The target is a glyoxalase from a Flavobacteriia bacterium, and the sequence used here may be only one domain of it. The binder is a 79-residue minibinder with three main helices. No laboratory binding measurement supports what follows: the structures and the outcomes are all computed predictions.

Target sequence: MRKEDKLLGLREEILTKKSEQTPIEQFQNSTIRPILKYQHSILIVFFSSNVHVQYIVSANFSSLKKQNQLKLFVSKQLAFRAQLLGIVTGLFTDAEFEFYLSEKVNLDKRIANMILERFYSTLV

Starting binder sequence: QSPADLLERMLAYFDENNFPYSLRSYVEILLEMLENDGDEDAAEDVLDFLRFYAEKTGSPAYYEAFDYFKSLLEAFRAQ

Predicted complex (target, then binder):
């Protein structure tokens, strides 16, 4: 069994209107979202393991203040950010990783924001 | 004299005592929020963060950092 077959077999397919999407939107919907769904538990555990994140979540802050501080934390803590991105990008096929590198700046931002939104949904 | 001055003194304390970048960067986030968004609770947020982090890690260096900033805040409030 090829490596690509194994990686794609981990994912649920998400059907969208492919003809109405840019290449980045198509990559986001067909590659990133299924991987985020598959990696959900690991992403939440990793996020929650950080002491700084634990403080932000437990503090008596408004929801908006928590989200702002988490977003700033992920933007400024480069090692933590890199590990989050690696949890997702490590499951790309070779072709997917090649595309990712060609759009890395944009896709890093999109992946980080999507992870943050996923983490926000677990707070309440 | 201001909450921003207290946070800047705490940043200097971190630099002088070789604290991890992650601790320093959270105080920088709070200073940025104070300067840009007017979050006037920032000094108390720093104190609460230091207490939480010291208790979570058990590190004597973080308890010392907490005590240092607590002293700064108490002196600021007494004037």
């Amino acid at each position: 069994m090829r490596k690509e077959d194994k990686l794609l077999g981990l994912r649920e397919e998400i059907l969208t209107k492919k003809s109405e999407q840019t290449p980045i939107e198509q990559f986001q919907n067909s590659t990133i979202r299924p991987i985020l769904k598959y990696q959900h538990s690991i992403l939440i555990v990793f996020f929650s393991s950080n002491v700084h994140v634990q403080y932000i979540v437990s503090a008596n802050f408004s929801s908006l203040k928590k989200q702002n501080q988490l977003k700033l934390f992920v933007s400024k803590q480069l090692a933590f950010r890199a590990q989050l991105l690696g949890i997702v990008t490590g499951l790309f096929t070779d072709a997917e990783f090649e595309f990712y590198l060609s759009e890395k700046v944009n896709l890093d931002k999109r992946i980080a924001n999507m992870i943050l939104e996923r983490f926000y949904s677990t707070l309440v | 004299q201001s909450p921003a001055d207290l946070l800047e003194r705490m940043l200097a304390y971190f630099d002088e005592n070789n604290f991890p970048y992650s601790l320093r960067s959270y105080v920088e986030i709070l200073l940025e929020m104070l300067e840009n968004d007017g979050d006037e609770d920032a000094a108390e947020d720093v104190l609460d963060f230091l207490r939480f982090y010291a208790e979570k890690t058990g590190s004597p260096a973080y308890y010392e950092a907490f005590d240092y900033f607590k002293s700064l805040l108490e002196a600021f409030r007494a004037q």

The starting design is the first reference. Its position on the target is not predicted with confidence, so none of its side chains can be assigned a partner. Each mutant below is compared with the reference of its moment, and its swaps are kept only if it becomes the new reference.

The first mutant carries F14L in helix 1 and Y26F/E32D in helix 2 of the binder. The predicted effect is negative, so the reference stays. F14L trades an aromatic ring for a smaller aliphatic group, Y26F removes a hydroxyl, and E32D shortens an acidic side chain. Neither mutant nor reference has a dependable pose, so the contacts cannot say which swap does the harm.

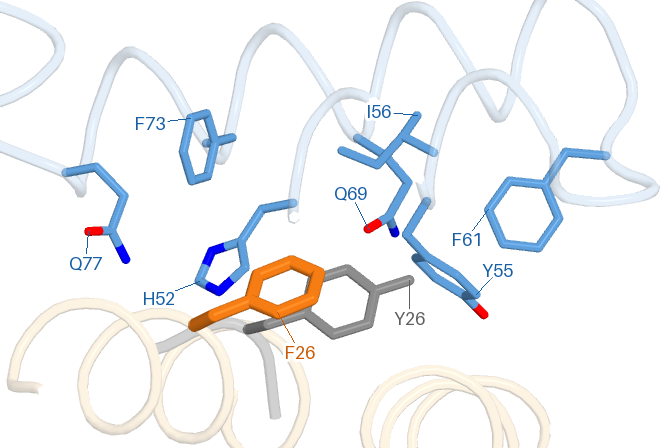
Y26F on the binder, with the old side chain in gray, the new one in orange and target residues including H52, Y55, Q69 and F73 in blue. The close-ups each come from a single predicted structure, whose polar contacts are dashed; the description keeps to bonds found in a majority of the models.

The second mutant combines Y21A/S22D/Y26F, all in the binder's helix 2. Predicted affinity hardly changes, and the reference is kept. The swaps remove a ring at 21, add a negative charge at 22 and remove a hydroxyl at 26. The placement remains uncertain, so whether these changes are neutral or offset one another is unknown.

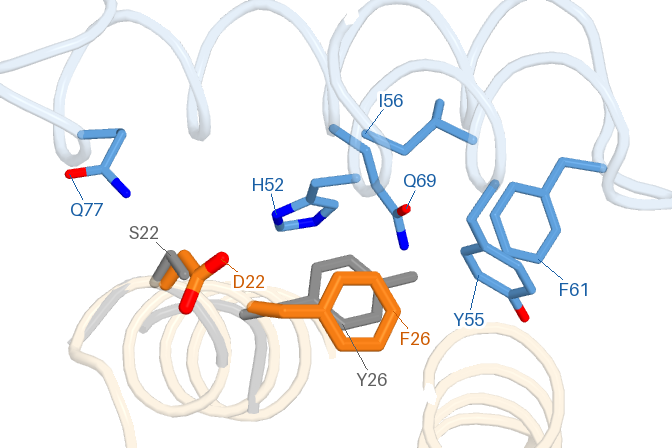
Y26F and S22D on the binder, shown with target residues including H52, Y55, Q69 and Q77.

Next comes Y21E/Y26F/E32D, again in helix 2. Predicted affinity falls, and the reference does not change. Position 21 now gains an acid where the previous mutant had a small alanine, but E32D differs between the two mutants as well. With no reliable contacts before or after, the loss cannot be pinned on either.

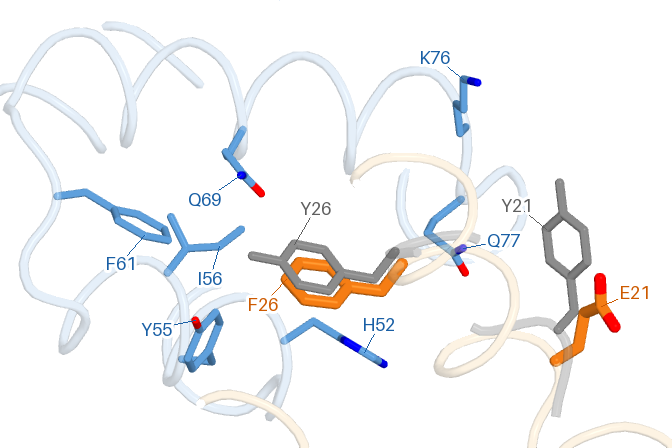
Y26F and Y21E on the binder, shown with target residues including H52, Y55, K76 and Q77.

The following mutant moves to other parts of the binder: D39Y in a loop, with F52E/K56Q in helix 3. The modelled interface deteriorates, and the reference stands. F52E puts a negative charge where an aromatic ring was, while D39Y and K56Q each remove a charge. No trustworthy pose shows what these side chains met, so the cause stays open.

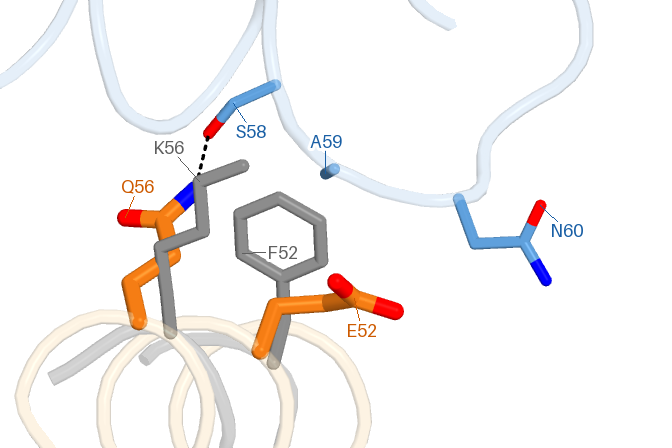
F52E and K56Q, with the old binder laid onto the new pose, beside target residues S58, A59 and N60.

In I29K/F49Y/Y53R, one swap lies in helix 2 and two in helix 3. The predicted effect is negative, so none is carried forward. Two of the swaps introduce positive charges in place of an aliphatic and an aromatic side chain, and F49Y adds a hydroxyl. Burying a charge is generally costly, but without a confident pose it is not known whether these positions are buried.

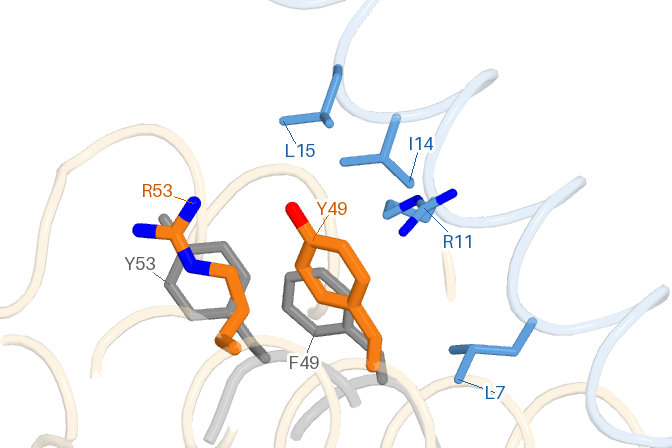
F49Y and Y53R, with the old binder laid onto the new pose, beside target residues L7, R11, I14 and L15.

The next mutant is S25T/Y26F/L30Q, all in helix 2. Predicted affinity rises by a large margin, and all three swaps enter the reference. The binder now has a confident pose. T25 lies against the target's F73 and K76 and hydrogen-bonds to Q77, F26 stacks its hydrophobic bulk on Y55, and Q30 hydrogen-bonds to Q69. A polar glutamine plausibly suits the polar Q69 better than leucine would. Y26F also appeared in three mutants that brought no gain, so it does not seem sufficient alone; the credit belongs to the trio.

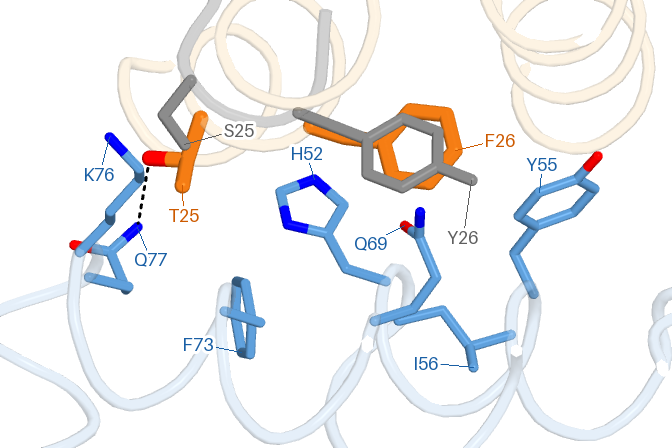
Y26F and S25T on the binder, shown with target residues including H52, Y55, F73, K76 and Q77.

F26H/Q30M/F49Y changes two helix 2 positions and one in helix 3. The modelled interface deteriorates severely, and the reference is retained. In the reference, F26 packs against the target's Y55, Q30 hydrogen-bonds to Q69, and F49 covers H52 and Y55. In the mutant the confident pose is gone, and these contacts with it. More polar rings at 26 and 49 may suit this aromatic patch less well, though the three effects cannot be separated.

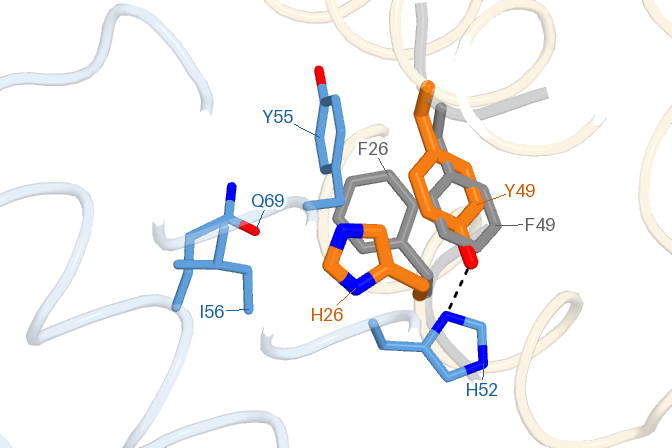
F26H and F49Y on the binder, shown with target residues H52, Y55, I56 and Q69.

F26S tests position 26 alone. Predicted affinity drops, and F26 stays in the reference. Serine exchanges the packing on the target's Y55 for a hydrogen bond and contact with H52. Elsewhere, M33 gains L72 and the backbone of D45 gains a hydrogen bond to Y55, but T25 loses F73 and Q77, and the backbone of S22 loses its hydrogen bond to H52. The likely reason is size: serine is too small to replace the phenyl ring's hydrophobic contact.

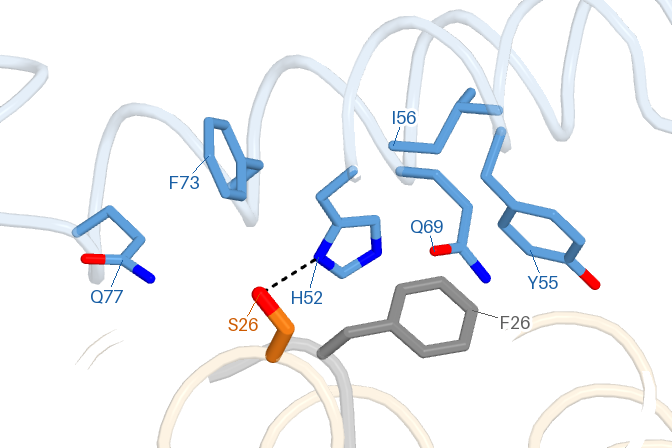
F26S on the binder, shown with target residues including H52, Y55, Q69 and F73.

Y21A is another single swap in helix 2. The predicted effect is positive, and A21 joins the reference. Both tyrosine and alanine only graze the target's Q77, so the direct contact does not explain the gain. Away from the swap, D39 forms a salt bridge with K65 and M33 packs on the same lysine, while T25 loses its packing on F73 and K76 and the backbone of S22 loses its hydrogen bond to H52. The new pairing of opposite charges may contribute.

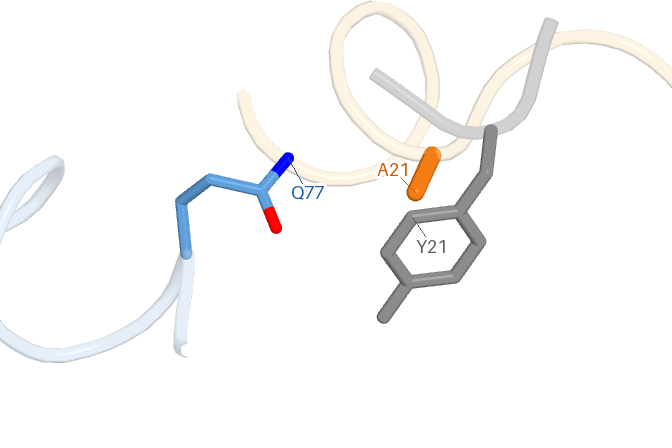
Y21A on the binder, shown with target residue Q77.

E32I/F49Y/F52L alters helix 2 once and helix 3 twice. Predicted affinity falls sharply, and the reference holds. I32 gives up the salt bridge between E32 and the target's K76 for packing on L72 and K76. Y49 still touches H52 and Y55, but L52 keeps only Y55, where F52 also reached V51 and Q54. Contacts from I29 to K76, D48 to Y55 and Y53 to V51 disappear too. The smaller, non-aromatic leucine may cover this patch poorly, but the swaps came together.

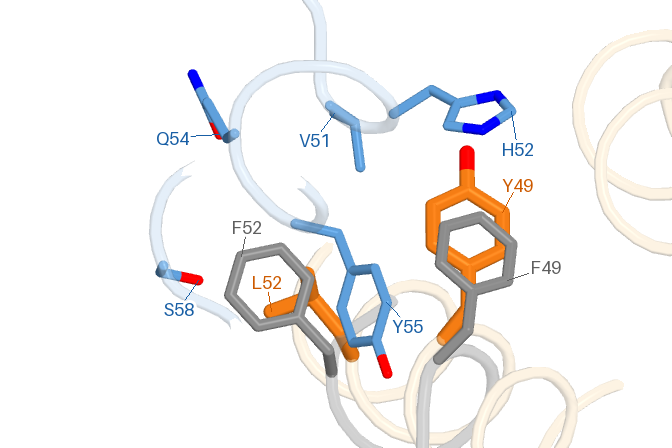
F52L and F49Y on the binder, shown with target residues V51, H52, Q54, Y55 and S58.

F52Q isolates position 52 in helix 3. The predicted effect is strongly negative, and F52 remains. Glutamine keeps contact with the target's Y55 but loses V51 and Q54. Nearby, Y53 and K56 no longer pack on V51, and K56 loses its hydrogen bond to Q54. New contacts from T25 to Q77, E32 to L72 and M33 to N68 do not make up for this. A polar side chain is probably a poor substitute for an aromatic ring here.

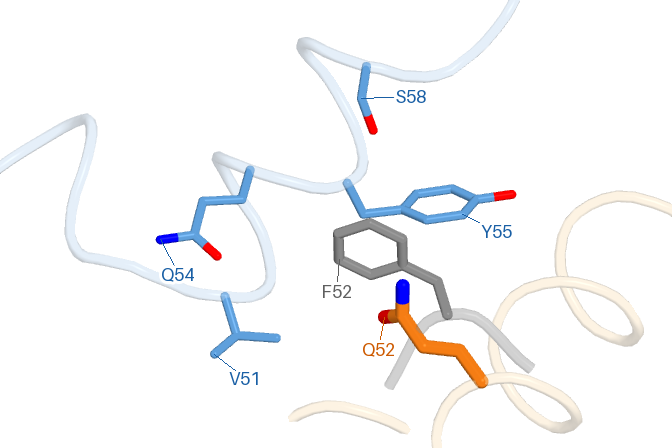
F52Q on the binder, shown with target residues V51, Q54, Y55 and S58.

S22T/F26Y/I29P places three swaps in helix 2. The modelled interface deteriorates greatly, and the reference is unchanged. S22 had made only marginal contact with the target's H52 and Q77, whereas F26 packed on H52 and Y55, and I29 on L72, F73 and K76. The mutant has no confident pose. Proline commonly disrupts helices, which makes I29P a plausible cause, but the other two swaps cannot be cleared.

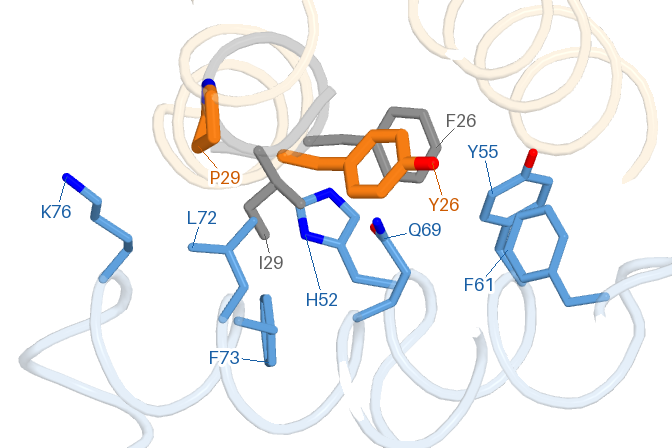
F26Y and I29P on the binder, shown with target residues including H52, Y55, L72, F73 and K76.

S22D takes position 22 by itself. Predicted affinity is essentially level, so the reference keeps S22. The aspartate forms hydrogen bonds to the target's N50 and Q77, where serine had only slight contact. These added polar contacts apparently bring little net benefit on their own.

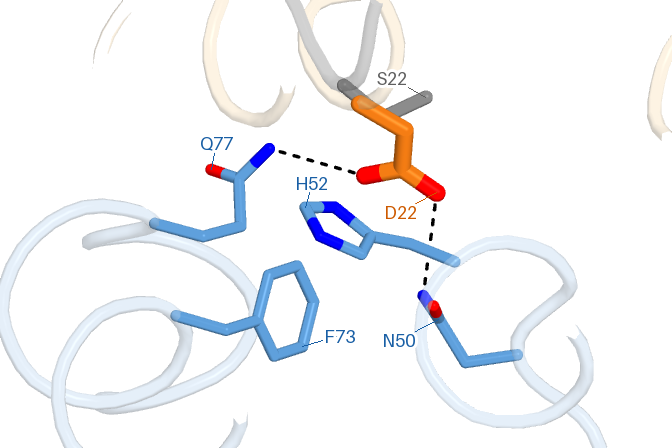
S22D on the binder, shown with target residues N50, H52, F73 and Q77.

S22D/E32V/K56Y joins that swap to one more in helix 2 and one in helix 3. The modelled interface improves, and all three swaps are carried forward. D22 hydrogen-bonds to the target's Q77. V32 replaces a salt bridge to K76 with packing on L72, and Y56 keeps K56's packing on V51 while losing its hydrogen bond to Q54. M33 also gains N68 and L72. Since S22D alone changed little, the gain probably depends on E32V, K56Y or the combination, with extra hydrophobic contact a reasonable explanation.

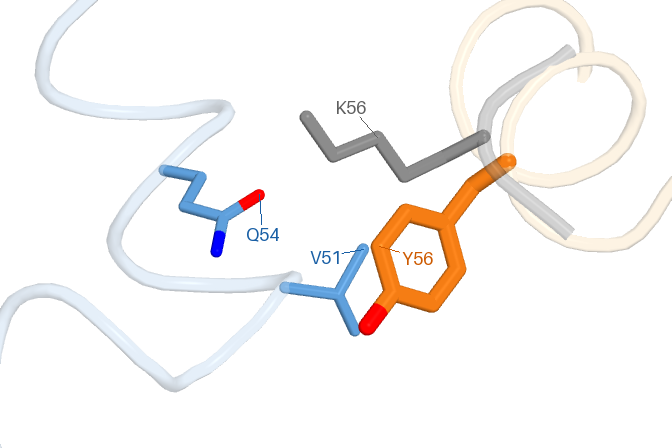
K56Y on the binder, shown with target residues V51 and Q54.

F26Q/F49A/Y56I alters one position in helix 2 and two in helix 3. Predicted affinity falls steeply, and the reference stays. Q26 hydrogen-bonds to the target's H52 and Q69 but no longer packs on Y55, A49 loses H52, and I56 makes only slight contact with V51. D22 and T25 gain some packing, yet I29 loses K76, M33 loses N68, and D48 loses its hydrogen bond to Y55. All three swaps remove an aromatic ring, a likely shared weakness, though their shares are unknown.

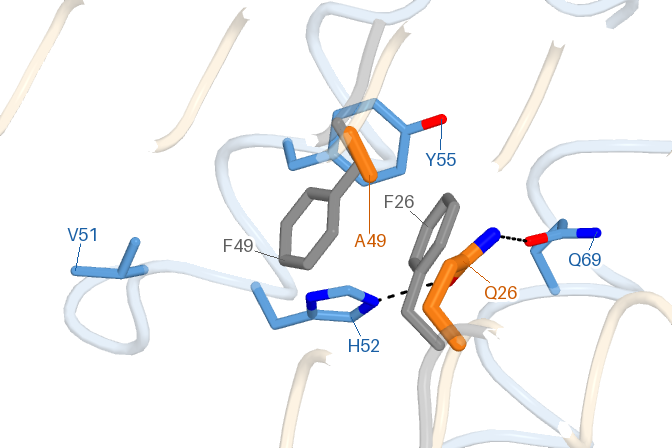
F26Q and F49A on the binder, shown with target residues V51, H52, Y55 and Q69.

F26W keeps an aromatic ring at position 26 but enlarges it. The predicted effect is strongly negative, and F26 is retained. Tryptophan still packs on the target's H52 and Y55 and adds I56, while D22 gains H52; the one listed loss is D48's hydrogen bond to Y55. The contacts therefore do not fully explain the fall, although the bulkier ring may fit less well.

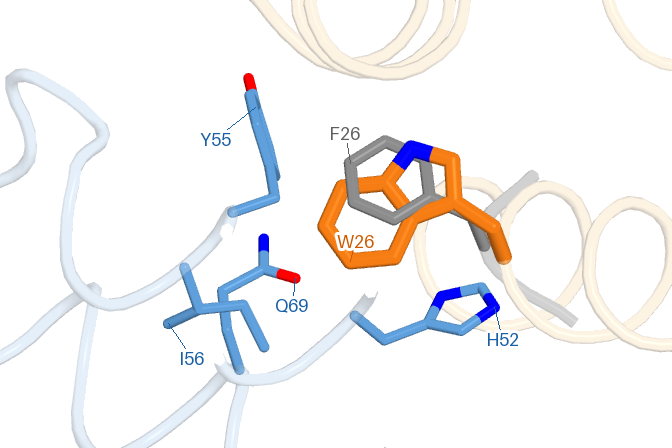
F26W on the binder, shown with target residues H52, Y55, I56 and Q69.

The best design is thus the S22D/E32V/K56Y mutant, which also carries S25T/Y26F/L30Q and Y21A. It is predicted to be far better than the starting design, and its modelled interface is confident.

Final binder sequence: QSPADLLERMLAYFDENNFPADLRTFVEIQLVMLENDGDEDAAEDVLDFLRFYAEYTGSPAYYEAFDYFKSLLEAFRAQ

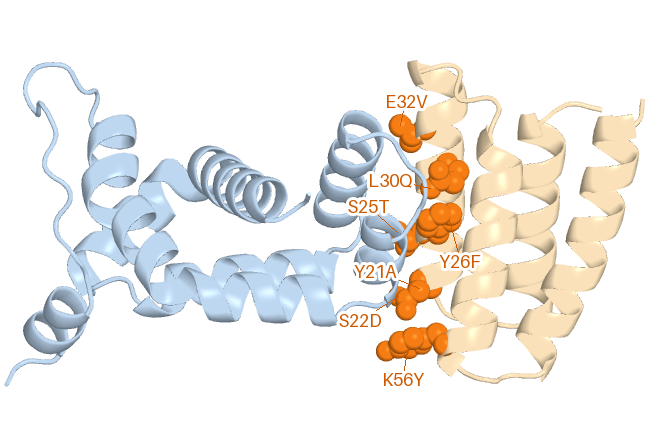
The whole final complex, with the target in pale blue, the binder in pale orange and the side chains that differ from the start as orange spheres.

The predictions favor a binder that lays an aromatic surface over the target's V51, H52, Q54 and Y55. F26, F49 and F52 form its center, with Y53 and Y56 packing on V51. Position 26 is the most closely tested: serine and tryptophan each lower predicted affinity alone, and histidine, tyrosine and glutamine appear only in failing combinations, so phenylalanine is the choice to keep. At 52, glutamine fails alone, while leucine and glutamate fail in company. At 49, tyrosine and alanine have been tried only alongside other swaps, so the case for phenylalanine is less certain.

Beside this patch, the target's L72, F73 and the length of K76 favor hydrophobic side chains: I29, V32 and M33. Proline or lysine at 29 is best avoided, though neither was tested alone. Valine at 32 belongs to a successful trio and isoleucine to a failed one, so that preference is tentative. Around the edge, polar partners suit polar residues: Q30 meets Q69, and D22 meets Q77, though D22 alone adds little. Acids at 39 and 45 pair with the positive charge of K65, and D48 hydrogen-bonds to Y55; these roles rest mainly on modelled contacts. At 21, small alanine is favored over tyrosine, for reasons the contacts leave unclear. The broad lesson is to keep the aromatic center intact and well sized, and to place polar and charged groups where the target offers a matching partner.